# A nanobody against a PTS EIIA type-4 domain

The target, a PTS EIIA type-4 domain-containing protein from Gemmatimonadota: MSDGVEQETPVRAIVAGHGTFASGIISAVDQITGRGGQFVAFSNTGLGLDDIQGTLAAALDASHARVIFTDLPAGSCTMAVRRMIRDRPGVLLVTGINLSLLLDFAMQDDADPAHAVQAALDRGRASMVVHGA

The starting nanobody (VHH): DVQLVESGGGSVQAGGSLRLSCAASGRTSSIWFMAWFRQAPGKEREFVVAIKWSDGSASYADSVKGRFTISVDNAKDTVYLQMNSLKPEDTAVYYCAAVSLYSRARVMQFYWGLGTQVTVSS

Here is the predicted structure of the unmutated complex.
């Protein structure tokens, strides 16, 4: 067991997306709350659909995380996760996330991923409003 | 950075066995898990298996379950893929990959080997 590289905070969820979406949104959560360490960032750059599916499945197994957040309601990350979770009961996918959604999830200490995800989703949806219309 | 060297590829008749090795060097303490991917001619690369560096727990693609076994030798920073009951459809270049996870950043970083050819004739 390597002392210097052990993860001190358990990984609760993976964030997956294009470019630097995942690392960027996690960095914002961490700046605001200090709680970004519960997430692992994944970028689809340079990876085909099956690469993404296999890698994210392996990451779930290696981390015990039960939630994956993706940047868009469709696209390679979301499609790969949808394929992968068909045979993985208890793994939840939340697509098209925004910062408010991820902030709310990060602040919850609830052990039940389904409850935490639903609360975060409700908060994320409520945060999107139009002013000046 | 992590460097990866695969070995053990070759030709075998259907039903035969091969053992692949992947030796990791460099910043191996940053490795979260190791994986094998494969790419057959004219096809997209596909996932085969991954193994968690720290505890040896493994996750297999359905197409290889029960035939392939991955293991890790932490003393040599090397993973092994035992491939039994080989089929012509297992013919591919097999790529070793390391997925590193740096402590504070928690961004997955891929490192790839150059690949080793496995040919299974009927």
């Amino acid at each position: 067991m390597s002392d210097g590289v052990e993860q001190e905070t358990p990984v609760r969820a993976i964030v997956a997306g294009h470019g630097t979406f995942a690392s960027g949104i996690i960095s914002a959560v961490d700046q605001i709350t200090g709680r970004g360490g519960q997430f692992v960032a994944f970028s689809n750059t340079g990876l085909g659909l099956d690469d993404i599916q296999g890698t994210l499945a392996a990451a779930l197994d290696a981390s015990h995380a039960r939630v994956i957040f993706t940047d868009l309601p469709a696209g390679s990350c979301t499609m790969a996760v949808r394929r992968m979770i068909r045979d993985r009961p208890g793994v939840l996918l939340v697509t098209g996330i925004n910062l408010s959604l991820l902030l709310d999830f990060a602040m919850q200490d609830d052990a039940d991923p389904a409850h935490a995800v639903q609360a975060a989703l409700d908060r994320g949806r409520a945060s999107m409003v139009v002013h000046g219309a | 950075d992590v460097q990866l060297v695969e070995s053990g590829g070759g030709s075998v008749q259907a039903g035969g066995s091969l053992r692949l090795s992947c030796a990791a060097s460099g910043r191996t303490s940053s490795i979260w898990f190791m994986a094998w991917f494969r790419q057959a001619p004219g096809k997209e690369r596909e996932f085969v298996v991954a193994i968690k560096w720290s505890d040896g727990s493994a996750s297999y693609a359905d197409s290889v379950k029960g035939r392939f076994t991955i293991s890790v030798d932490n003393a040599k920073d090397t993973v092994y893929l035992q491939m039994n009951s080989l089929k012509p459809e297992d013919t591919a270049v097999y790529y070793c990959a390391a997925v590193s996870l740096y402590s504070r950043a928690r961004v997955m970083q891929f490192y790839w080997g150059l690949g080793t050819q496995v040919t299974v004739s009927s």

The site centered on a target strand, F39 to F42, and a helical surface running from D50 to S63. The binder's CDR3 lay along the strand, where R106 and M108 made backbone hydrogen bonds with target A41. Binder W32 and F33 covered small side chains on the helix, and framework R45 formed a salt bridge with target D51.

All structures and binding outcomes here were predicted by modeling, not measured. Numbering is sequential along each chain, not an antibody scheme. Mutations always refer to the binder, and each trial was made on the running best and compared with it.

## CDR1 and the middle of CDR3

In trial 1, W32I + R106Y was predicted to destabilize the complex severely. W32 in CDR1 had covered target V40, A59, A62 and S63, while R106 in CDR3 had hydrogen-bonded to target Q7 and the backbone of T9 and G37. Isoleucine offers less surface than tryptophan, and tyrosine lacks arginine's charged tip. The mutant could not be placed reliably, so the damage could not be traced to either change.

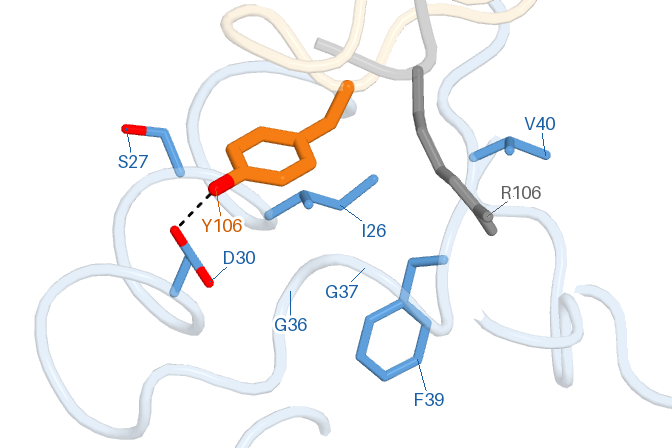
R106Y near target G37, F39 and V40, with the old side chain gray, the new one orange and target residues blue. Throughout, dashed lines are the polar contacts of just the one model drawn; only those that persist from model to model count as bonds in the text.

Trial 2 tested A105V in CDR3, which was predicted to stabilize the complex greatly. Alanine had made no lasting contact, whereas valine reached I26 and S27 on another target helix. Its neighbors engaged too: R104 formed a salt bridge with target D30, R106 met V11, and V107 met S23. The branched nonpolar side chain probably filled unused space and settled the loop. This design became the running best.

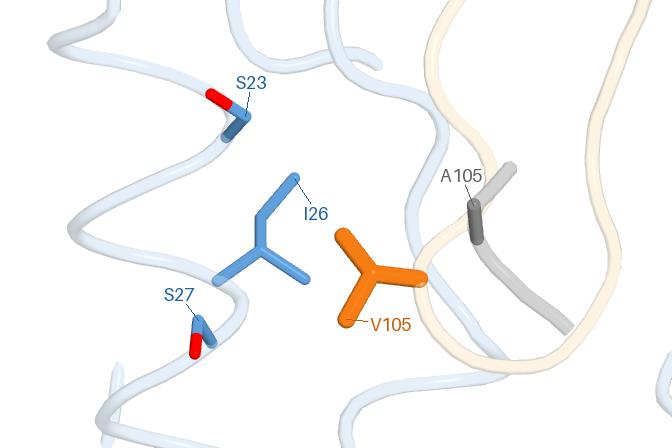
A105V beside target S23, I26 and S27.

## CDR2 and the flanks of CDR3

S59Y + F110Y, in trial 3, was predicted to destabilize the complex. In CDR2, S59 had hydrogen-bonded to target D61, but tyrosine rested on A57 instead. In CDR3, Y110 kept phenylalanine's contacts with target F42, L47 and T55. The lost hydrogen bond was a plausible cost, though the added hydroxyl at 110 may also have suited its largely nonpolar surroundings poorly.

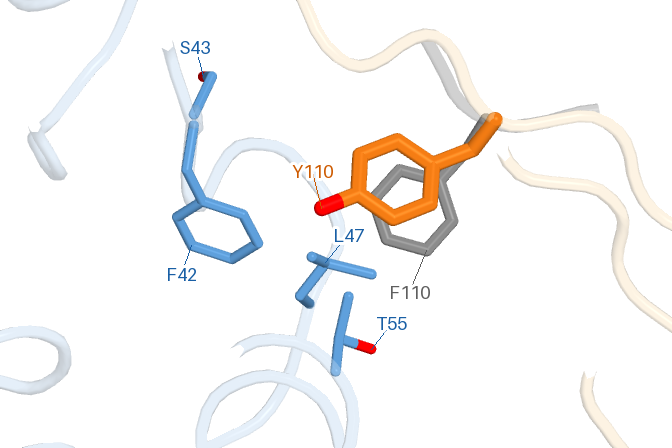
F110Y among target F42, L47 and T55.

Trial 4 combined A50Y + R104Y, and the predicted effect was destabilizing. In CDR2, A50 had only grazed target A58; tyrosine lay against it and hydrogen-bonded to D61, while binder S59 lost its own bond to D61. Y104 touched target G37 but gave up the salt bridge with D30. The new contacts apparently did not repay those losses.

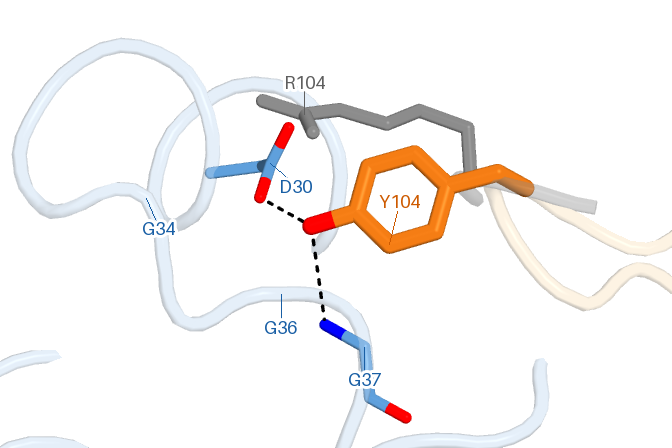
R104Y near target D30 and G37.

With S100A in trial 5, predicted stability was essentially unchanged. Neither residue at this CDR3 position made steady contact with the target, so the hydroxyl seemed dispensable. The running best stayed as it was.

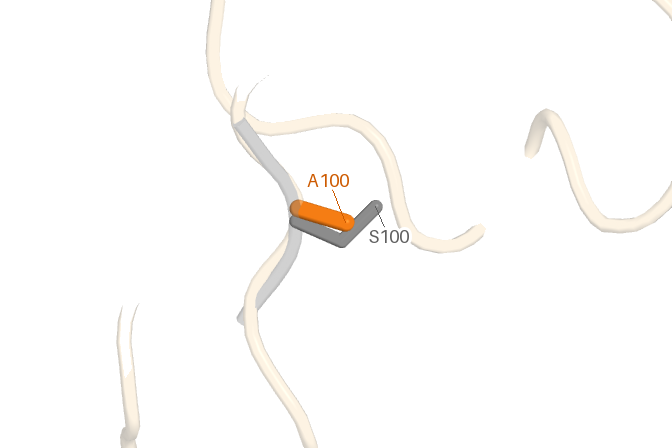
S100A, with no target residue close enough to be drawn.

## The aromatic contacts and the strand pairing

Trial 6 introduced F33T + S103A + R104K + V105P, which was predicted to destabilize the complex sharply. No dependable binding geometry emerged. Threonine removed the ring that had covered target T55, A58 and A59, lysine altered the partner of target D30, and proline constrained the backbone beside target I26. S103 had held no steady contact. The effects could not be separated.

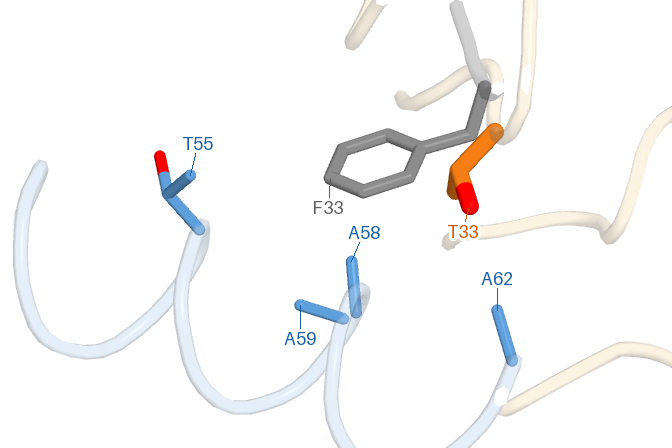
F33T facing target T55, A58, A59 and A62.

In trial 7, M108L + F110I was predicted to destabilize the complex. L108 kept the backbone pairing with target A41 and still touched V40 and F42, but traded A59 for T55. I110 lost target F42, and binder V107 slipped from S23 and A41. Unbranched, flexible methionine may have fitted between strand and helix better than leucine, although it was not tested separately.

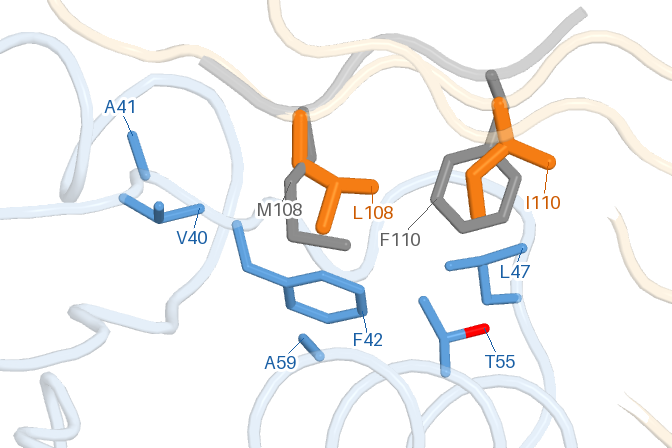
M108L + F110I near target V40, F42, L47, T55 and A59.

For trial 8's S100A + R106K + V107T + F110I, the prediction was a more stable complex. K106 kept arginine's hydrogen bonds to the target backbone but left V11. T107 retained target A41, while binder V105 took over the contact with S23. I110 touched only target L47, and A100 remained uninvolved. Binder E46 no longer sat near the like charge of target D50, but binder F47 lost a backbone hydrogen bond to that residue.

These contacts did not clearly explain the gain. F110I was evidently tolerable here, which cast more suspicion on M108L in trial 7. All four mutations were carried forward.

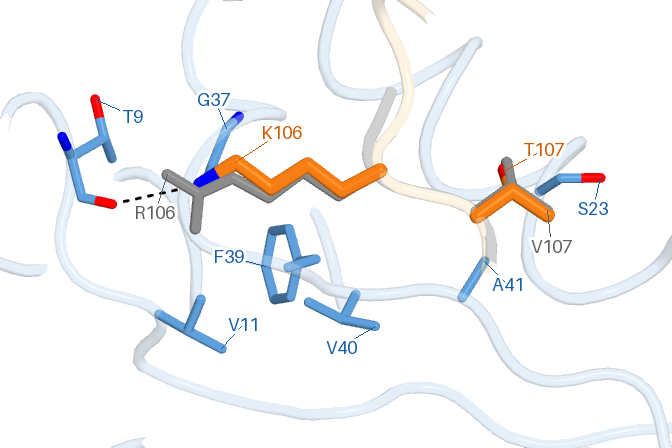
R106K + V107T near target T9, S23, G37, V40 and A41.

## Loop residues in and beside the interface

Trial 9, M34V + S103G, was predicted to stabilize the complex. Neither position, in CDR1 and CDR3 respectively, touched the target steadily before or after, and binder K106 lost contact with target T9 and V40. The contacts thus offered no explanation. Glycine may have eased a turn in CDR3, or valine may have changed the support beneath CDR1. Both entered the running best.

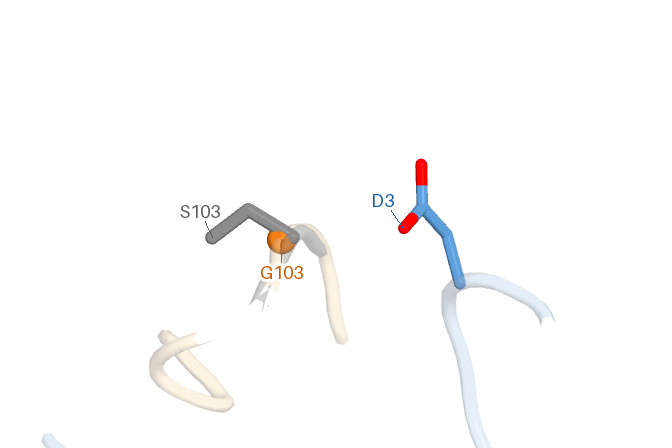
S103G near target D3.

Y102L + K106R left predicted stability about level in trial 10. Position 102 had no steady contact with either side chain. Arginine added hydrogen bonds to the backbone of target T9 and P10 and touched V40, which binder W32 lost. Extra hydrogen bonds brought no evident advantage, and the pair was not kept.

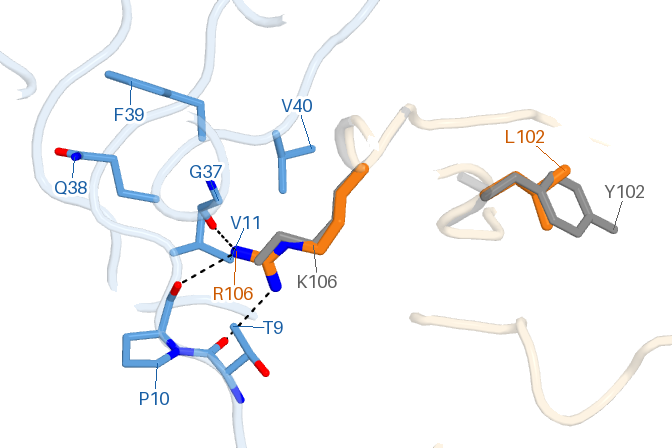
K106R + Y102L near target T9, P10, G37 and V40.

Trial 11 paired W32F + V105K and was predicted to destabilize the complex strongly. The smaller ring kept target A59 and A62 but lost V5, V40 and S63. Lysine kept target S27 but lost S23 and I26. Both changes reduced coverage of the target, and a charged side chain was probably a poor partner for I26.

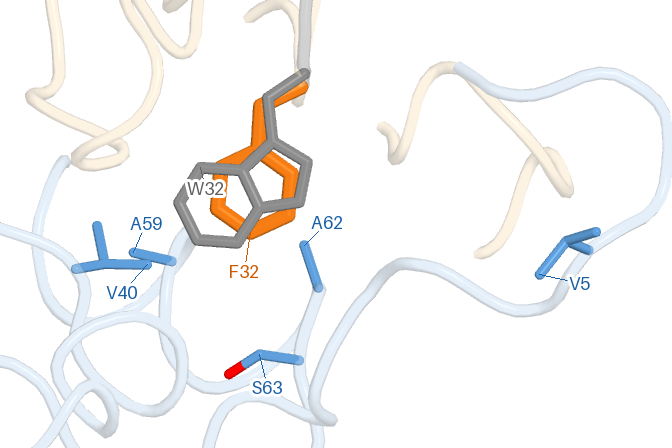
W32F among target V5, V40, A59, A62 and S63.

A large predicted destabilization followed S29R + F33Y + A50I + V105T in trial 12. The mutant's position on the target was uncertain, leaving only chemical inference. Tyrosine added a hydroxyl to the ring that had faced target A58 and A59, and isoleucine added bulk nearby. Threonine preserved valine's shape but introduced polarity beside target I26. S29, in CDR1, had made no steady contact.

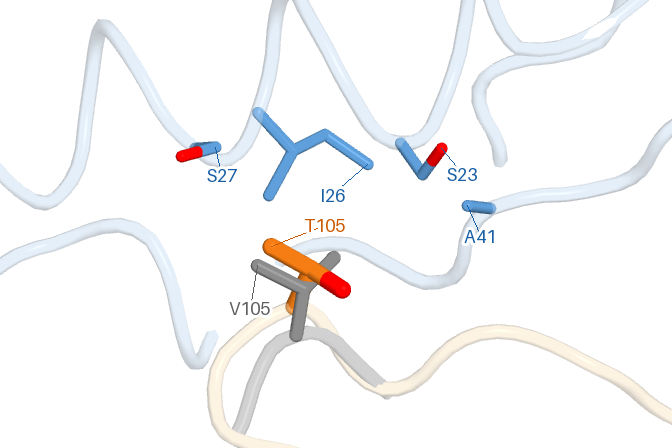
V105T beside target S23, I26, S27 and A41.

## The edges of the interface

In trial 13, K52N + G103S + T107V + I110Q was predicted to destabilize the complex. K52 in CDR2 had lain against target A62 and hydrogen-bonded to its backbone; the shorter asparagine only brushed it. V107 kept target A41, Q110 kept L47, and S103 made no steady contact. Lost reach at 52 was a plausible cause, as were the loss of glycine and a polar amide beside L47.

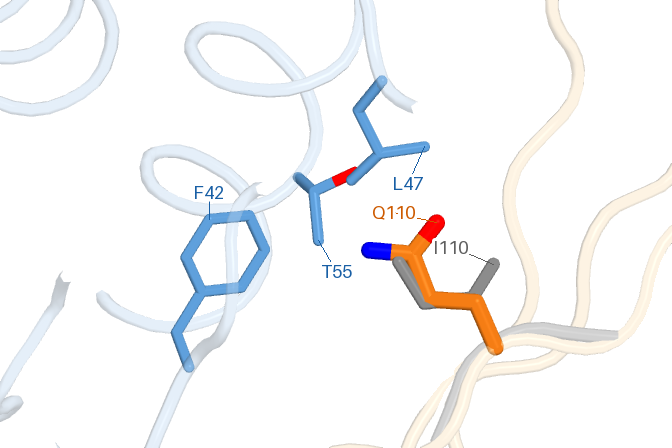
I110Q near target F42, L47 and T55.

Trial 14 tested G103L alone, and the complex was predicted to be destabilized. Leucine found no steady partner, and neighboring R104 lost its salt bridge with target D30, although K106 regained target V40. Position 103 therefore seemed to act through the shape of the loop.

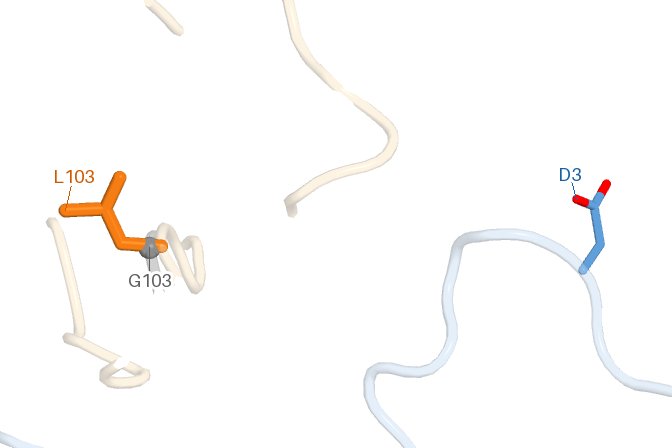
G103L near target D3.

I31R + G103E, in trial 15, was also predicted to destabilize the complex. Arginine gave up isoleucine's glancing contact with target V5, glutamate only skimmed target G4, and binder W32 lost target S63. Neither new charge found a partner. The result fitted a preference for glycine at 103 without isolating it.

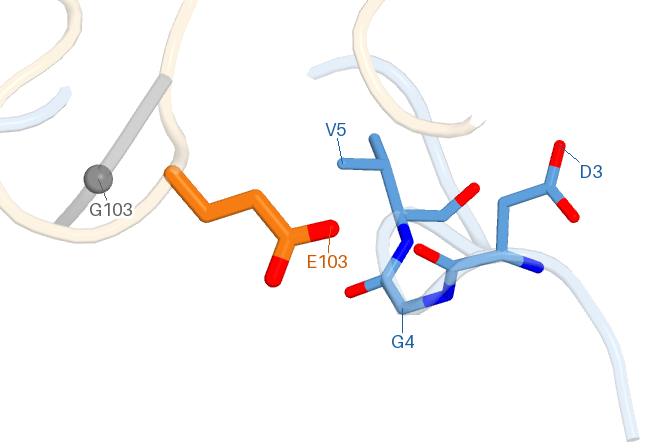
G103E near target D3, G4 and V5.

Trial 16 made the conservative mutation I110L, with no appreciable change in predicted stability. Leucine kept target L47 and added T55, suggesting that either aliphatic side chain served here. The running best retained isoleucine.

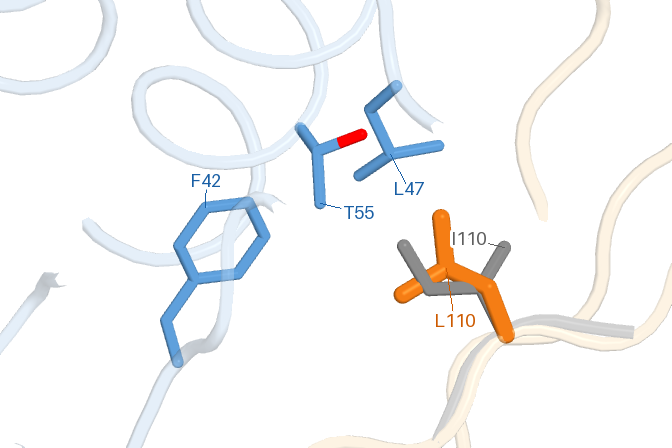
I110L near target F42, L47 and T55.

Trial 17 brought together S29R + G103R + T107A + I110Y and was predicted to destabilize the complex heavily. R29 only grazed target D3 and G4, and R103 found no steady partner. A107 nearly lost target A41. Y110 added T55 to its contact with L47, but binder M108 lost target A59. Looser seating of CDR3 may have contributed, though no single mutation could be blamed.

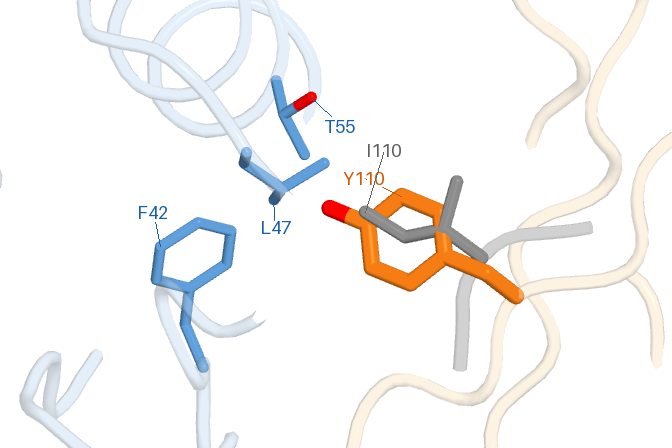
I110Y beside target F42, L47 and T55.

## What the target wants from a binder

The best design came from trial 9 and carried M34V + S100A + S103G + A105V + R106K + V107T + F110I. Its interface was modeled with confidence, and its complex was predicted to be far more stable than the starting one.

Its sequence: DVQLVESGGGSVQAGGSLRLSCAASGRTSSIWFVAWFRQAPGKEREFVVAIKWSDGSASYADSVKGRFTISVDNAKDTVYLQMNSLKPEDTAVYYCAAVALYGRVKTMQIYWGLGTQVTVSS

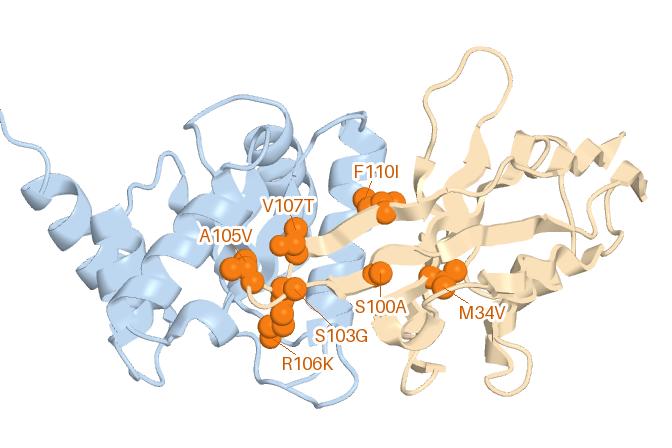
The whole final complex, with the target pale blue, the binder pale orange and side chains that differ from the start as orange spheres.

The predictions favored a CDR3 paired with the target strand at A41 through the backbone of positions 106 and 108. The clearest single gain came from compact, nonpolar valine at 105, against target S23, I26 and S27. Around it, they favored glycine at 103, arginine at 104 for target D30, lysine or arginine at 106, and methionine at 108 between target V40, F42 and A59. Either isoleucine or leucine suited position 110, beside target L47.

On the target's helical surface, the favored designs kept W32 and F33 over the alanine-rich patch, K52 reaching the backbone of target A62, S59 bonded to target D61, and R45 paired with target D51. Support for these residues, and for R104 and M108, was less direct, because they were changed only in combinations or, for R45, not at all.

The predictions argued against smaller side chains at 32, polar residues or proline at 105, bulk at 103, and new charges without a partner. Added contacts alone did not ensure a more stable predicted complex.